Mutating a minibinder against a bacterial DUF3291 domain-containing protein

The binder covers a surface of this bacterial DUF3291 domain-containing protein that has two parts. One is a helical patch of aromatic and aliphatic side chains bordered by arginines, and the other is a neighbouring stretch of strands where charged and nonpolar residues mix. The binder has 78 residues in three helices.

Target sequence: MSYISITGLKPKGIIGFFRFWRFAIPSFEQAKKAKGIQFCEVKRIQGHQCTLTVWESRDAMLDFMRSGVHLKAMKSFRRIATGRTFGYESESIPTWAEAFKLLQEKGKYY

Starting binder sequence: QEEEALEEMEQLKKALKSMKSPLAQMFYNFLQEFLKSLKRGGKEGRKEAIEEAEEIAEEYEEEFMEEMQEIMREAMNQ

Modelled complex:
């Protein structure tokens, strides 16, 4: 049983675009080295920069979310982007269509 | 207000330049060209620069996300 995390963010205008990617790039670099990460895909869907990650446990995901560069990114994203996040336990990785639907129907706003 | 935003963008440009990521360098180049376009135009030129940059950003976001996907897949497979 793994923990699935889905996030979709839409930057606010061209200034928000540069602000968003300034923090997003280091956050992705941190994710590459995150303890307990098993899978990571990204995709742009309807203007949203979406991330699908799979973790050995919810605690592993939470440790990443609360750490260094990602914590800084989270604090900044509310001002510069709109978006939602959703997480759940599963043995299977959703398709992007399933993931985006879950995000729209059950996602929590940042 | 606009002066503060431009100063922030200059600081972001410096931050992107200092990153050792190919993706960061792509954003640095884009931001540099955007800032040149903004500074070159008057009020009407500034609006045109923003609209053009927004179109470019939309096209680039798909390309950026695909490139990011490849980088992440390589990192996970090691």
């Amino acid at each position: 049983m793994s923990y699935i995390s889905i996030t979709g963010l839409k930057p606010k205008g061209i200034i928000g675009f540069f602000r968003f990617w300034r923090f997003a790039i280091p956050s992705f670099e941190q994710a590459k080295k995150a303890k307990g990460i098993q899978f990571c895909e990204v995709k742009r869907i309807q203007g949203h920069q979406c991330t699908l990650t799979v973790w050995e446990s919810r605690d592993a995901m939470l440790d990443f979310m609360r750490s260094g560069v990602h914590l800084k990114a989270m604090k900044s994203f509310r001002r510069i982007a709109t978006g939602r996040t959703f997480g759940y336990e599963s043995e299977s990785i959703p398709t992007w269509a399933e993931a985006f639907k879950l995000l729209q129907e059950k996602g929590k706003y940042y | 207000q606009e002066e503060e935003a431009l100063e922030e963008m200059e600081q972001l440009k410096k931050a992107l330049k200092s990153m050792k990521s190919p993706l960061a360098q792509m954003f640095y180049n884009f931001l540099q060209e955007f800032l040149k376009s903004l500074k070159r135009g008057g009020k009407e030129g500034r609006k045109e620069a923003i609209e053009e940059a927004e179109e470019i950003a939309e096209e680039y976001e798909e390309e950026f996300m695909e490139e990011m996907q490849e980088i992440m897949r390589e990192a996970m497979n090691q």

At the start, binder helices 1 and 2 lie on the helical patch, around target F17, F18, W21 and R22. Helix 3 runs from target I14 across to the strands, passing R44, V42 and C40. All structures and binding effects described here come from computational prediction, not from laboratory measurement.

Each mutant is made from the best design so far, called the parent, and compared with it. Mutations are always in the binder, and the residues they contact are the target's.

1. Q: L12 rests against target F18 and R22, while L23 has no lasting contact. What do L12W and L23Q do together? A: The mutant ranks far worse, and the parent stays. It cannot be placed reliably on the target, so there are no new contacts to read. Tryptophan may be too bulky for the leucine's space, though L23Q could also be responsible.

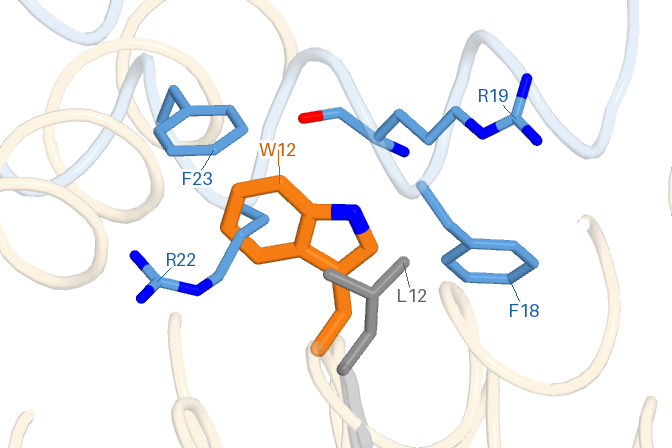
L12W is overlaid on the parent's pose near target F18, R19, R22 and F23, with the old side chain gray, the new one orange and target residues blue. Here and below, any dashes link polar atoms that lie close in one sampled model; the text goes by what most predictions agree on, which may be fewer bonds.

2. Q: What about E8Q with L12F, where E8 forms a salt bridge to target R19 and L12 meets F18 and R22? A: The predicted effect is strongly negative, and again no trustworthy binding arrangement emerges. A second setback with an aromatic ring at position 12 suggests limited room, but removing the charge opposite R19 is another plausible cause.

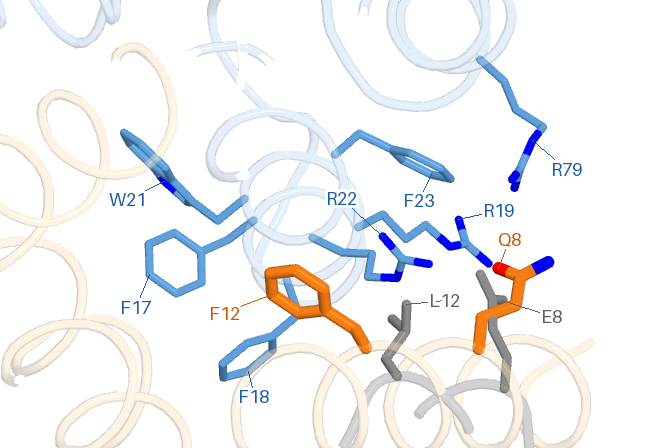
L12F and E8Q are overlaid on the parent's pose near target F18, R19 and R22.

3. Q: E8 pairs with target R19, and E54 lies against I14. How do E8D and E54Q fare? A: This mutant ranks better and becomes the parent. D8 forms salt bridges with both R19 and R22 and touches F23, Q54 stays on I14, and binder Y60 gains contact with target F17. The shorter acid seems well placed between the arginines, although neither mutation is tested alone.

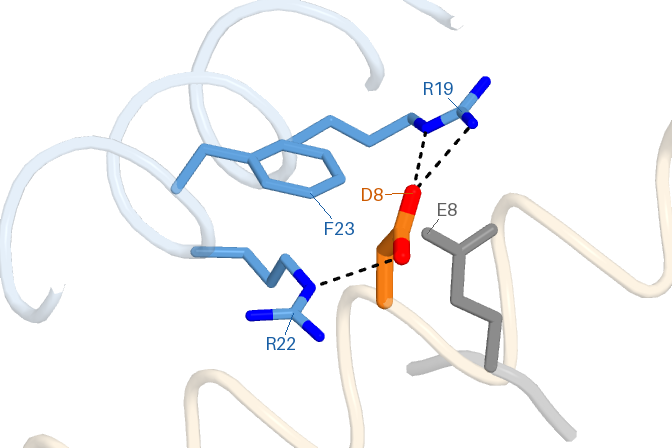
E8D is shown with target R19, R22 and F23, the old binder overlaid on the new pose.

4. Q: F34 covers target I14, I15 and F18, and M65 spans W21, V42, K43, R44 and Q49. What follows from F34E and M65V? A: The modelled interaction gets weaker. E34 has no stable contact, V65 keeps only W21 and V42, and the binder shifts. A carboxylate is probably a poor substitute for a ring on so greasy a patch, and valine's shorter reach may contribute.

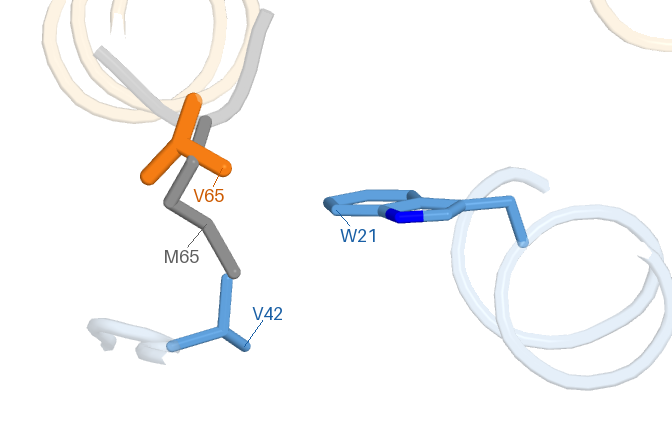
M65V is shown with target W21 and V42, the old binder overlaid on the new pose.

5. Q: Q1 grazes target R79, while E61 touches F17 and forms a salt bridge with R44. What happens with Q1S and E61K? A: The result is a poorer predicted binder. S1 makes no lasting contact, and K61 puts a positive charge close to R44. Repulsion is the likeliest explanation, since the old glutamine was hardly engaged.

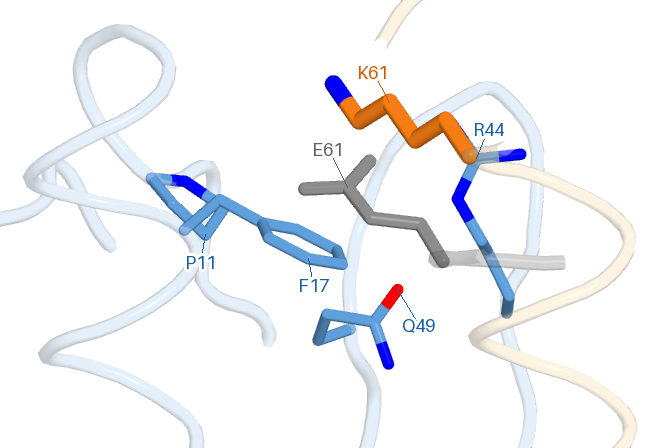
E61K is shown among target P11, F17, R44 and Q49.

6. Q: D8 bridges target R19 and R22, and E62 pairs with R44. What if the acids trade lengths, as D8E and E62D? A: The mutant ranks far worse. D62 still pairs with R44, but E8 loses R22 while keeping R19 and F23. Binder L16 and M19 also leave target I25. As the charges are unchanged, side-chain reach appears to matter at one or both positions.

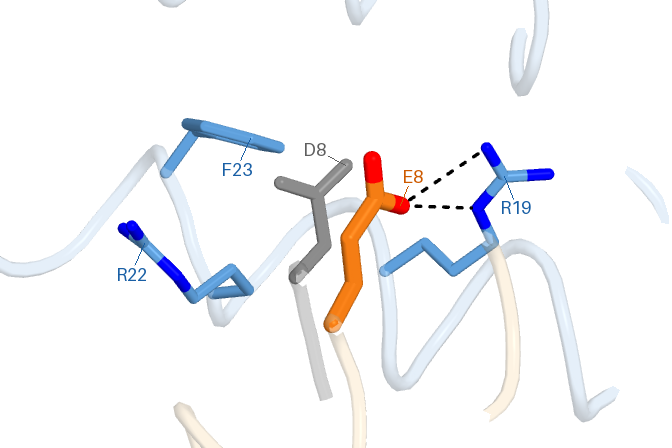
D8E is shown beside target R19, R22 and F23.

7. Q: F64 sits against target W21 and I25. What does F64M do alone? A: It is predicted to be helpful and is carried forward. M64 touches the same residues, so the contacts do not explain the gain. A flexible methionine may simply settle against the tryptophan more easily than a rigid ring does.

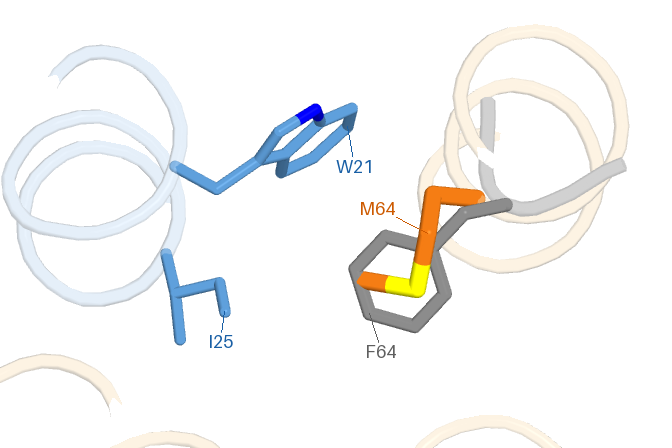
F64M is shown with target W21 and I25.

8. Q: F27 meets target F17, F18 and W21, and M72 meets F28, K32 and C40. How does F27M with M72E compare? A: The modelled interaction gets much weaker. M27 loses F18, and E72 retains only C40, forming no salt bridge with K32. Both mutations thin the nonpolar packing, so either could account for the drop.

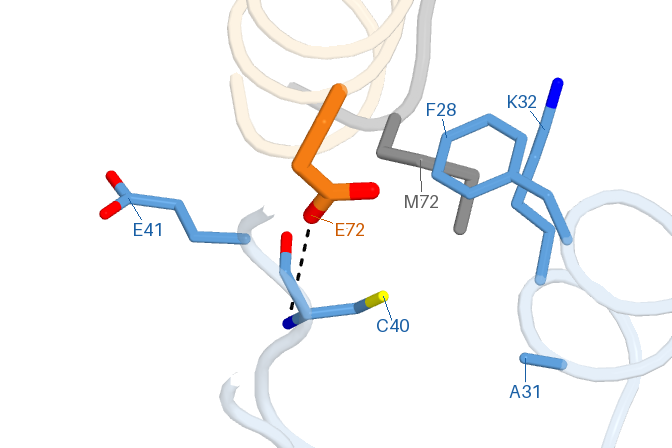
M72E is shown near target F28, K32 and C40.

9. Q: Q69 leans on target V42. What is the effect of Q69S? A: It is predicted to be harmless but brings no gain, so the parent keeps glutamine. Serine only brushes V42, which suggests that side-chain packing at this position adds little.

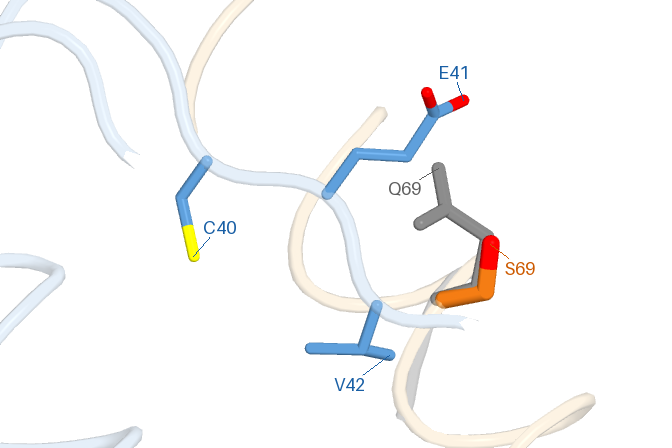
Q69S is shown beside target C40, E41 and V42.

10. Q: E61 touches target F17 and Q49 and pairs with R44. What does E61Y change? A: The mutant ranks about the same and is not kept. Y61 lies against P11, F17, R44 and Q49, while binder E58 takes up a salt bridge with R44. The acid at position 61 looks replaceable, perhaps because a neighbour can supply the charge.

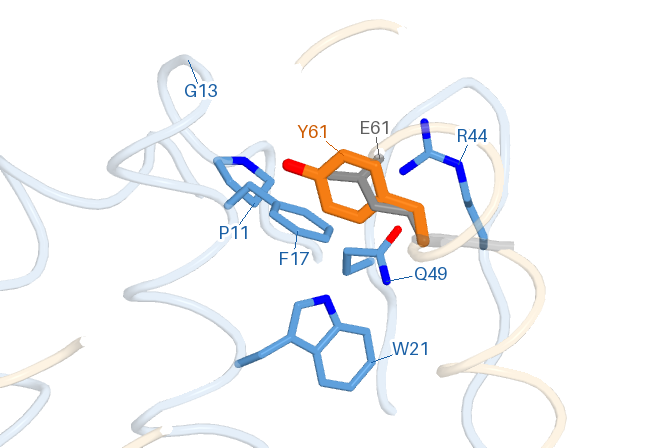
E61Y is shown among target P11, F17, R44 and Q49.

11. Q: L16 contacts target I25, and Q54 contacts I14. What comes of L16F and Q54R? A: This is a much poorer predicted binder. F16 meets F18, W21 and R22 instead of I25, and R54 merely skims G13 and I14. Binder A5 and D8 lose their packing against target R19. The larger ring may displace helix 1, and an added positive charge may suit this arginine-rich surface badly.

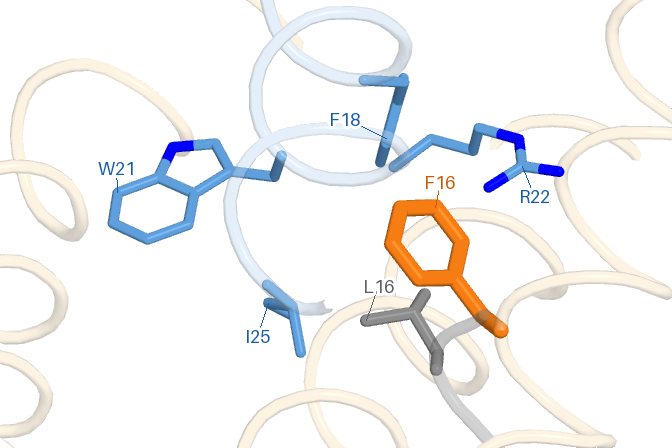
L16F is shown with target F18, W21, R22 and I25, the old binder overlaid on the new pose.

12. Q: E61 still engages target F17, R44 and Q49, and M76 rests on I37 and C40. How do E61A and M76L perform? A: The predicted effect is positive, and both enter the parent. A61 touches R44, whose salt bridge passes to binder E58, and L76 adds F39. Binder M72 reaches target A31, and binder Q78 hydrogen-bonds to the backbone of target C40. The end of helix 3 may be better seated, though the credit cannot be divided between the mutations.

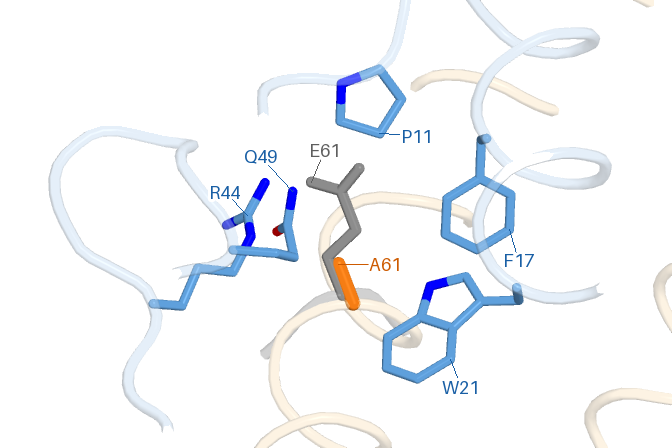
E61A is shown near target F17, R44 and Q49.

13. Q: M65 stretches across target W21, V42, K43, R44 and Q49. What does M65A do? A: The predicted effect is neutral, and methionine stays. A65 makes only glancing contacts, but the backbone of binder A61 gains a hydrogen bond to target Q49, and binder M68 reaches V42. These may compensate, so a residue with many neighbours need not be essential.

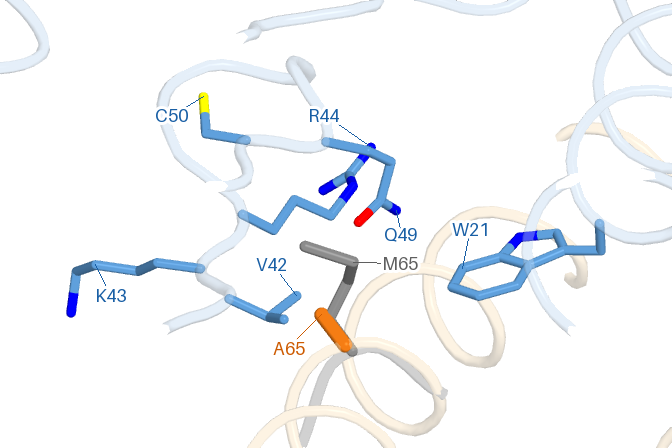
M65A is shown among target W21, V42, K43, R44 and Q49.

14. Q: F27 lies on target F17, F18 and W21, and F34 on I14, I15 and F18. What happens with F27I and F34L? A: The pair is predicted to be harmful. I27 hardly reaches F18, and L34 holds F18 alone. Both remain hydrophobic, so the size and flat shape of the rings probably matter at one or both sites.

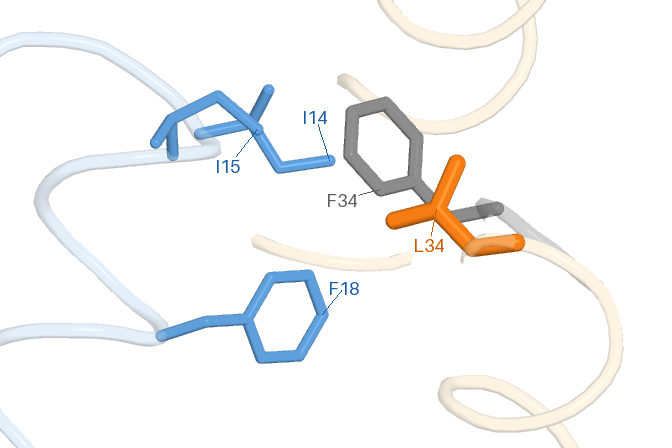
F34L is shown with target I14, I15 and F18.

15. Q: Y60 brushes target F17, while Q78 touches F39 and hydrogen-bonds to the C40 backbone. Where do Y60K and Q78W lead? A: The mutant ranks far worse. K60 still brushes F17, and W78 keeps F39 but bonds to the Q38 backbone instead. Far away, binder E4 loses its salt bridges to target R19 and R79. The local contacts do not explain so large a drop, though the distant losses hint at altered seating.

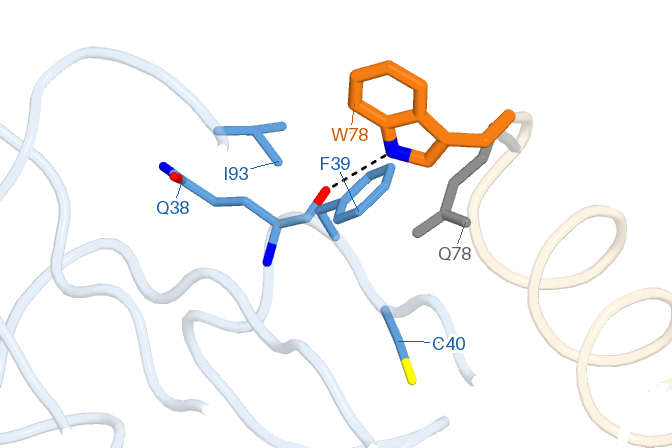
Q78W is shown beside target Q38, F39 and C40.

16. Q: F27 sits among target F17, F18 and W21, and L76 meets I37, F39 and C40. What do F27R and L76V bring? A: The modelled interaction becomes far weaker. The binder shifts, R27 finds no steady partner, and V76 lands on F28, E29 and K32. Arginine probably cannot replace the ring in this aromatic cluster, and valine may be too short to hold the leucine's place.

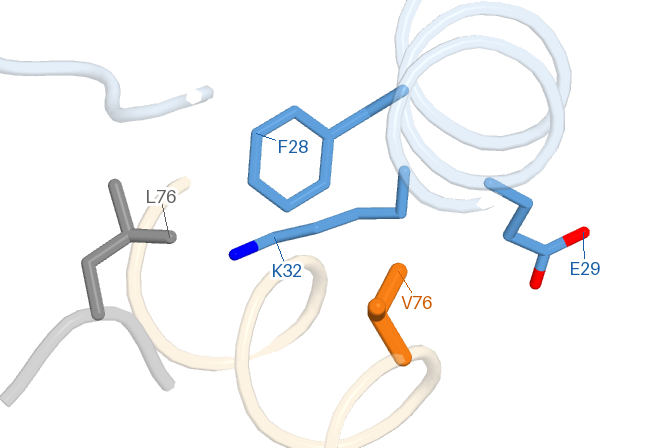
L76V is shown with target F28, E29 and K32, the old binder overlaid on the new pose.

17. Q: A5 touches target R19. How does A5V fare? A: The ranking is essentially unchanged, so alanine remains. V5 keeps R19 and adds target I15, which binder M9 now reaches too. There seems to be room at this edge, but little reward for filling it.

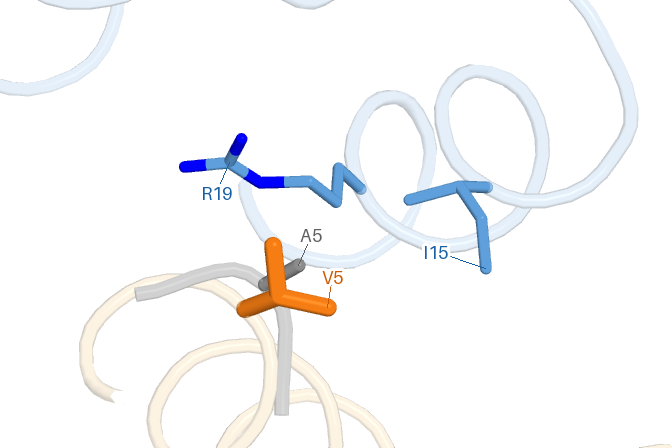
A5V is shown with target I15 and R19.

18. Q: F34 covers target I14, I15 and F18, and M64 meets W21 and I25. What results from F34I and M64V? A: They are predicted to be very harmful. I34 keeps only F18, V64 has no lasting contact, and binder A15 and L16 lose target I25. These smaller, beta-branched side chains probably lack the reach needed, and valine is also less favourable in a helix.

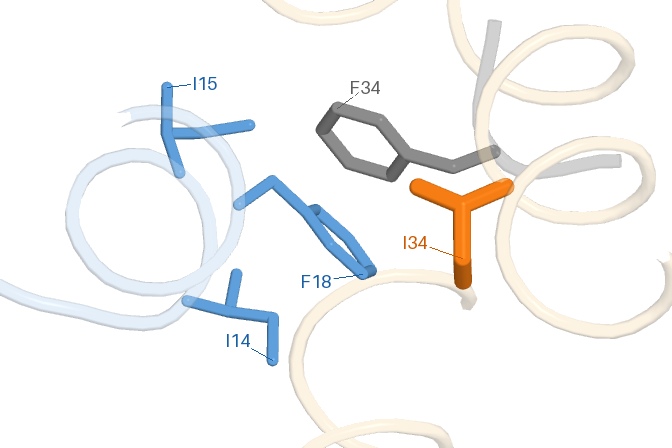
F34I is shown with target I14, I15 and F18.

19. Q: E4 forms salt bridges with target R19 and R79, and F34 rests on I14, I15 and F18. What about E4D with F34N? A: The mutant is a far poorer predicted binder and is set aside. D4 only grazes I15 and R19, N34 has no stable contact, and binder L12 loses target F18. The shorter acid may fall short of its partners, while a small polar amide probably cannot cover the nonpolar patch.

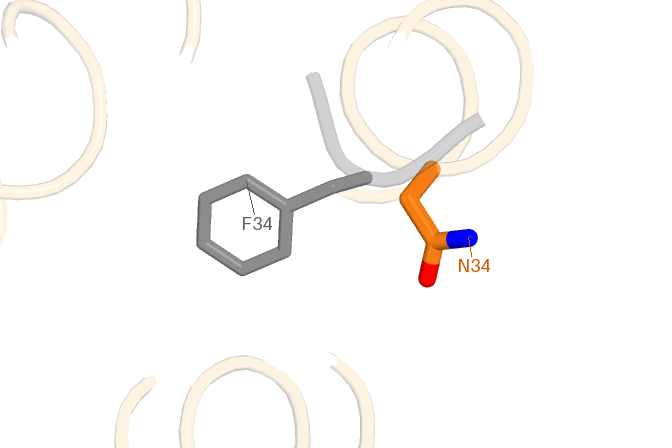
F34N is shown with the old binder overlaid on the new pose and no target residue near enough to draw.

The best design is mutant 12, which carries E8D, E54Q, E61A, F64M and M76L. It ranks far better than the start, and its interface is predicted with confidence.

Final binder sequence: QEEEALEDMEQLKKALKSMKSPLAQMFYNFLQEFLKSLKRGGKEGRKEAIEEAQEIAEEYAEEMMEEMQEIMREALNQ

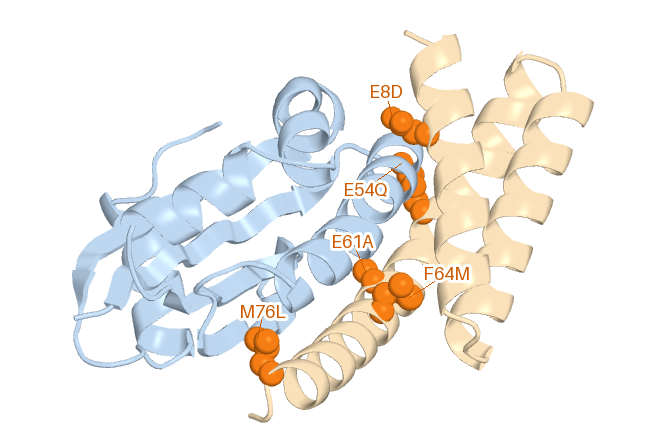
The whole final complex is shown with the target pale blue, the binder pale orange and the side chains that differ from the start as orange spheres.

The predictions favor a binder with a broad nonpolar centre and well-placed acids around it. Phenylalanines at binder positions 27 and 34 appear to carry the centre, covering target I14, I15, F17, F18 and W21. Every mutant replacing either ranks worse, although each carries a second mutation. Nearby, the favored choices are leucines at 12 and 16 and methionine at 64, the only improvement traced to a single mutation.

At the rim, the predictions favor glutamate at binder position 4 and aspartate at 8, facing target R19, R22 and R79, with acids at 58 and 62 facing R44. At the end of helix 3, binder M72 and L76 cover target F28, I37, F39 and C40, and Q78 adds a hydrogen bond to the target backbone. Binder positions 5, 61, 65 and 69 allow some variation.

The changes to avoid, judging from paired mutations, are polar or smaller residues at 27 and 34, aromatic bulk at 12 and 16, valine at 64 or 76, an acid at 72, tryptophan at 78, and positive charges at 54, 60 or 61. Even swapping aspartate and glutamate deserves care, since the modelled salt bridges can depend on length as well as charge.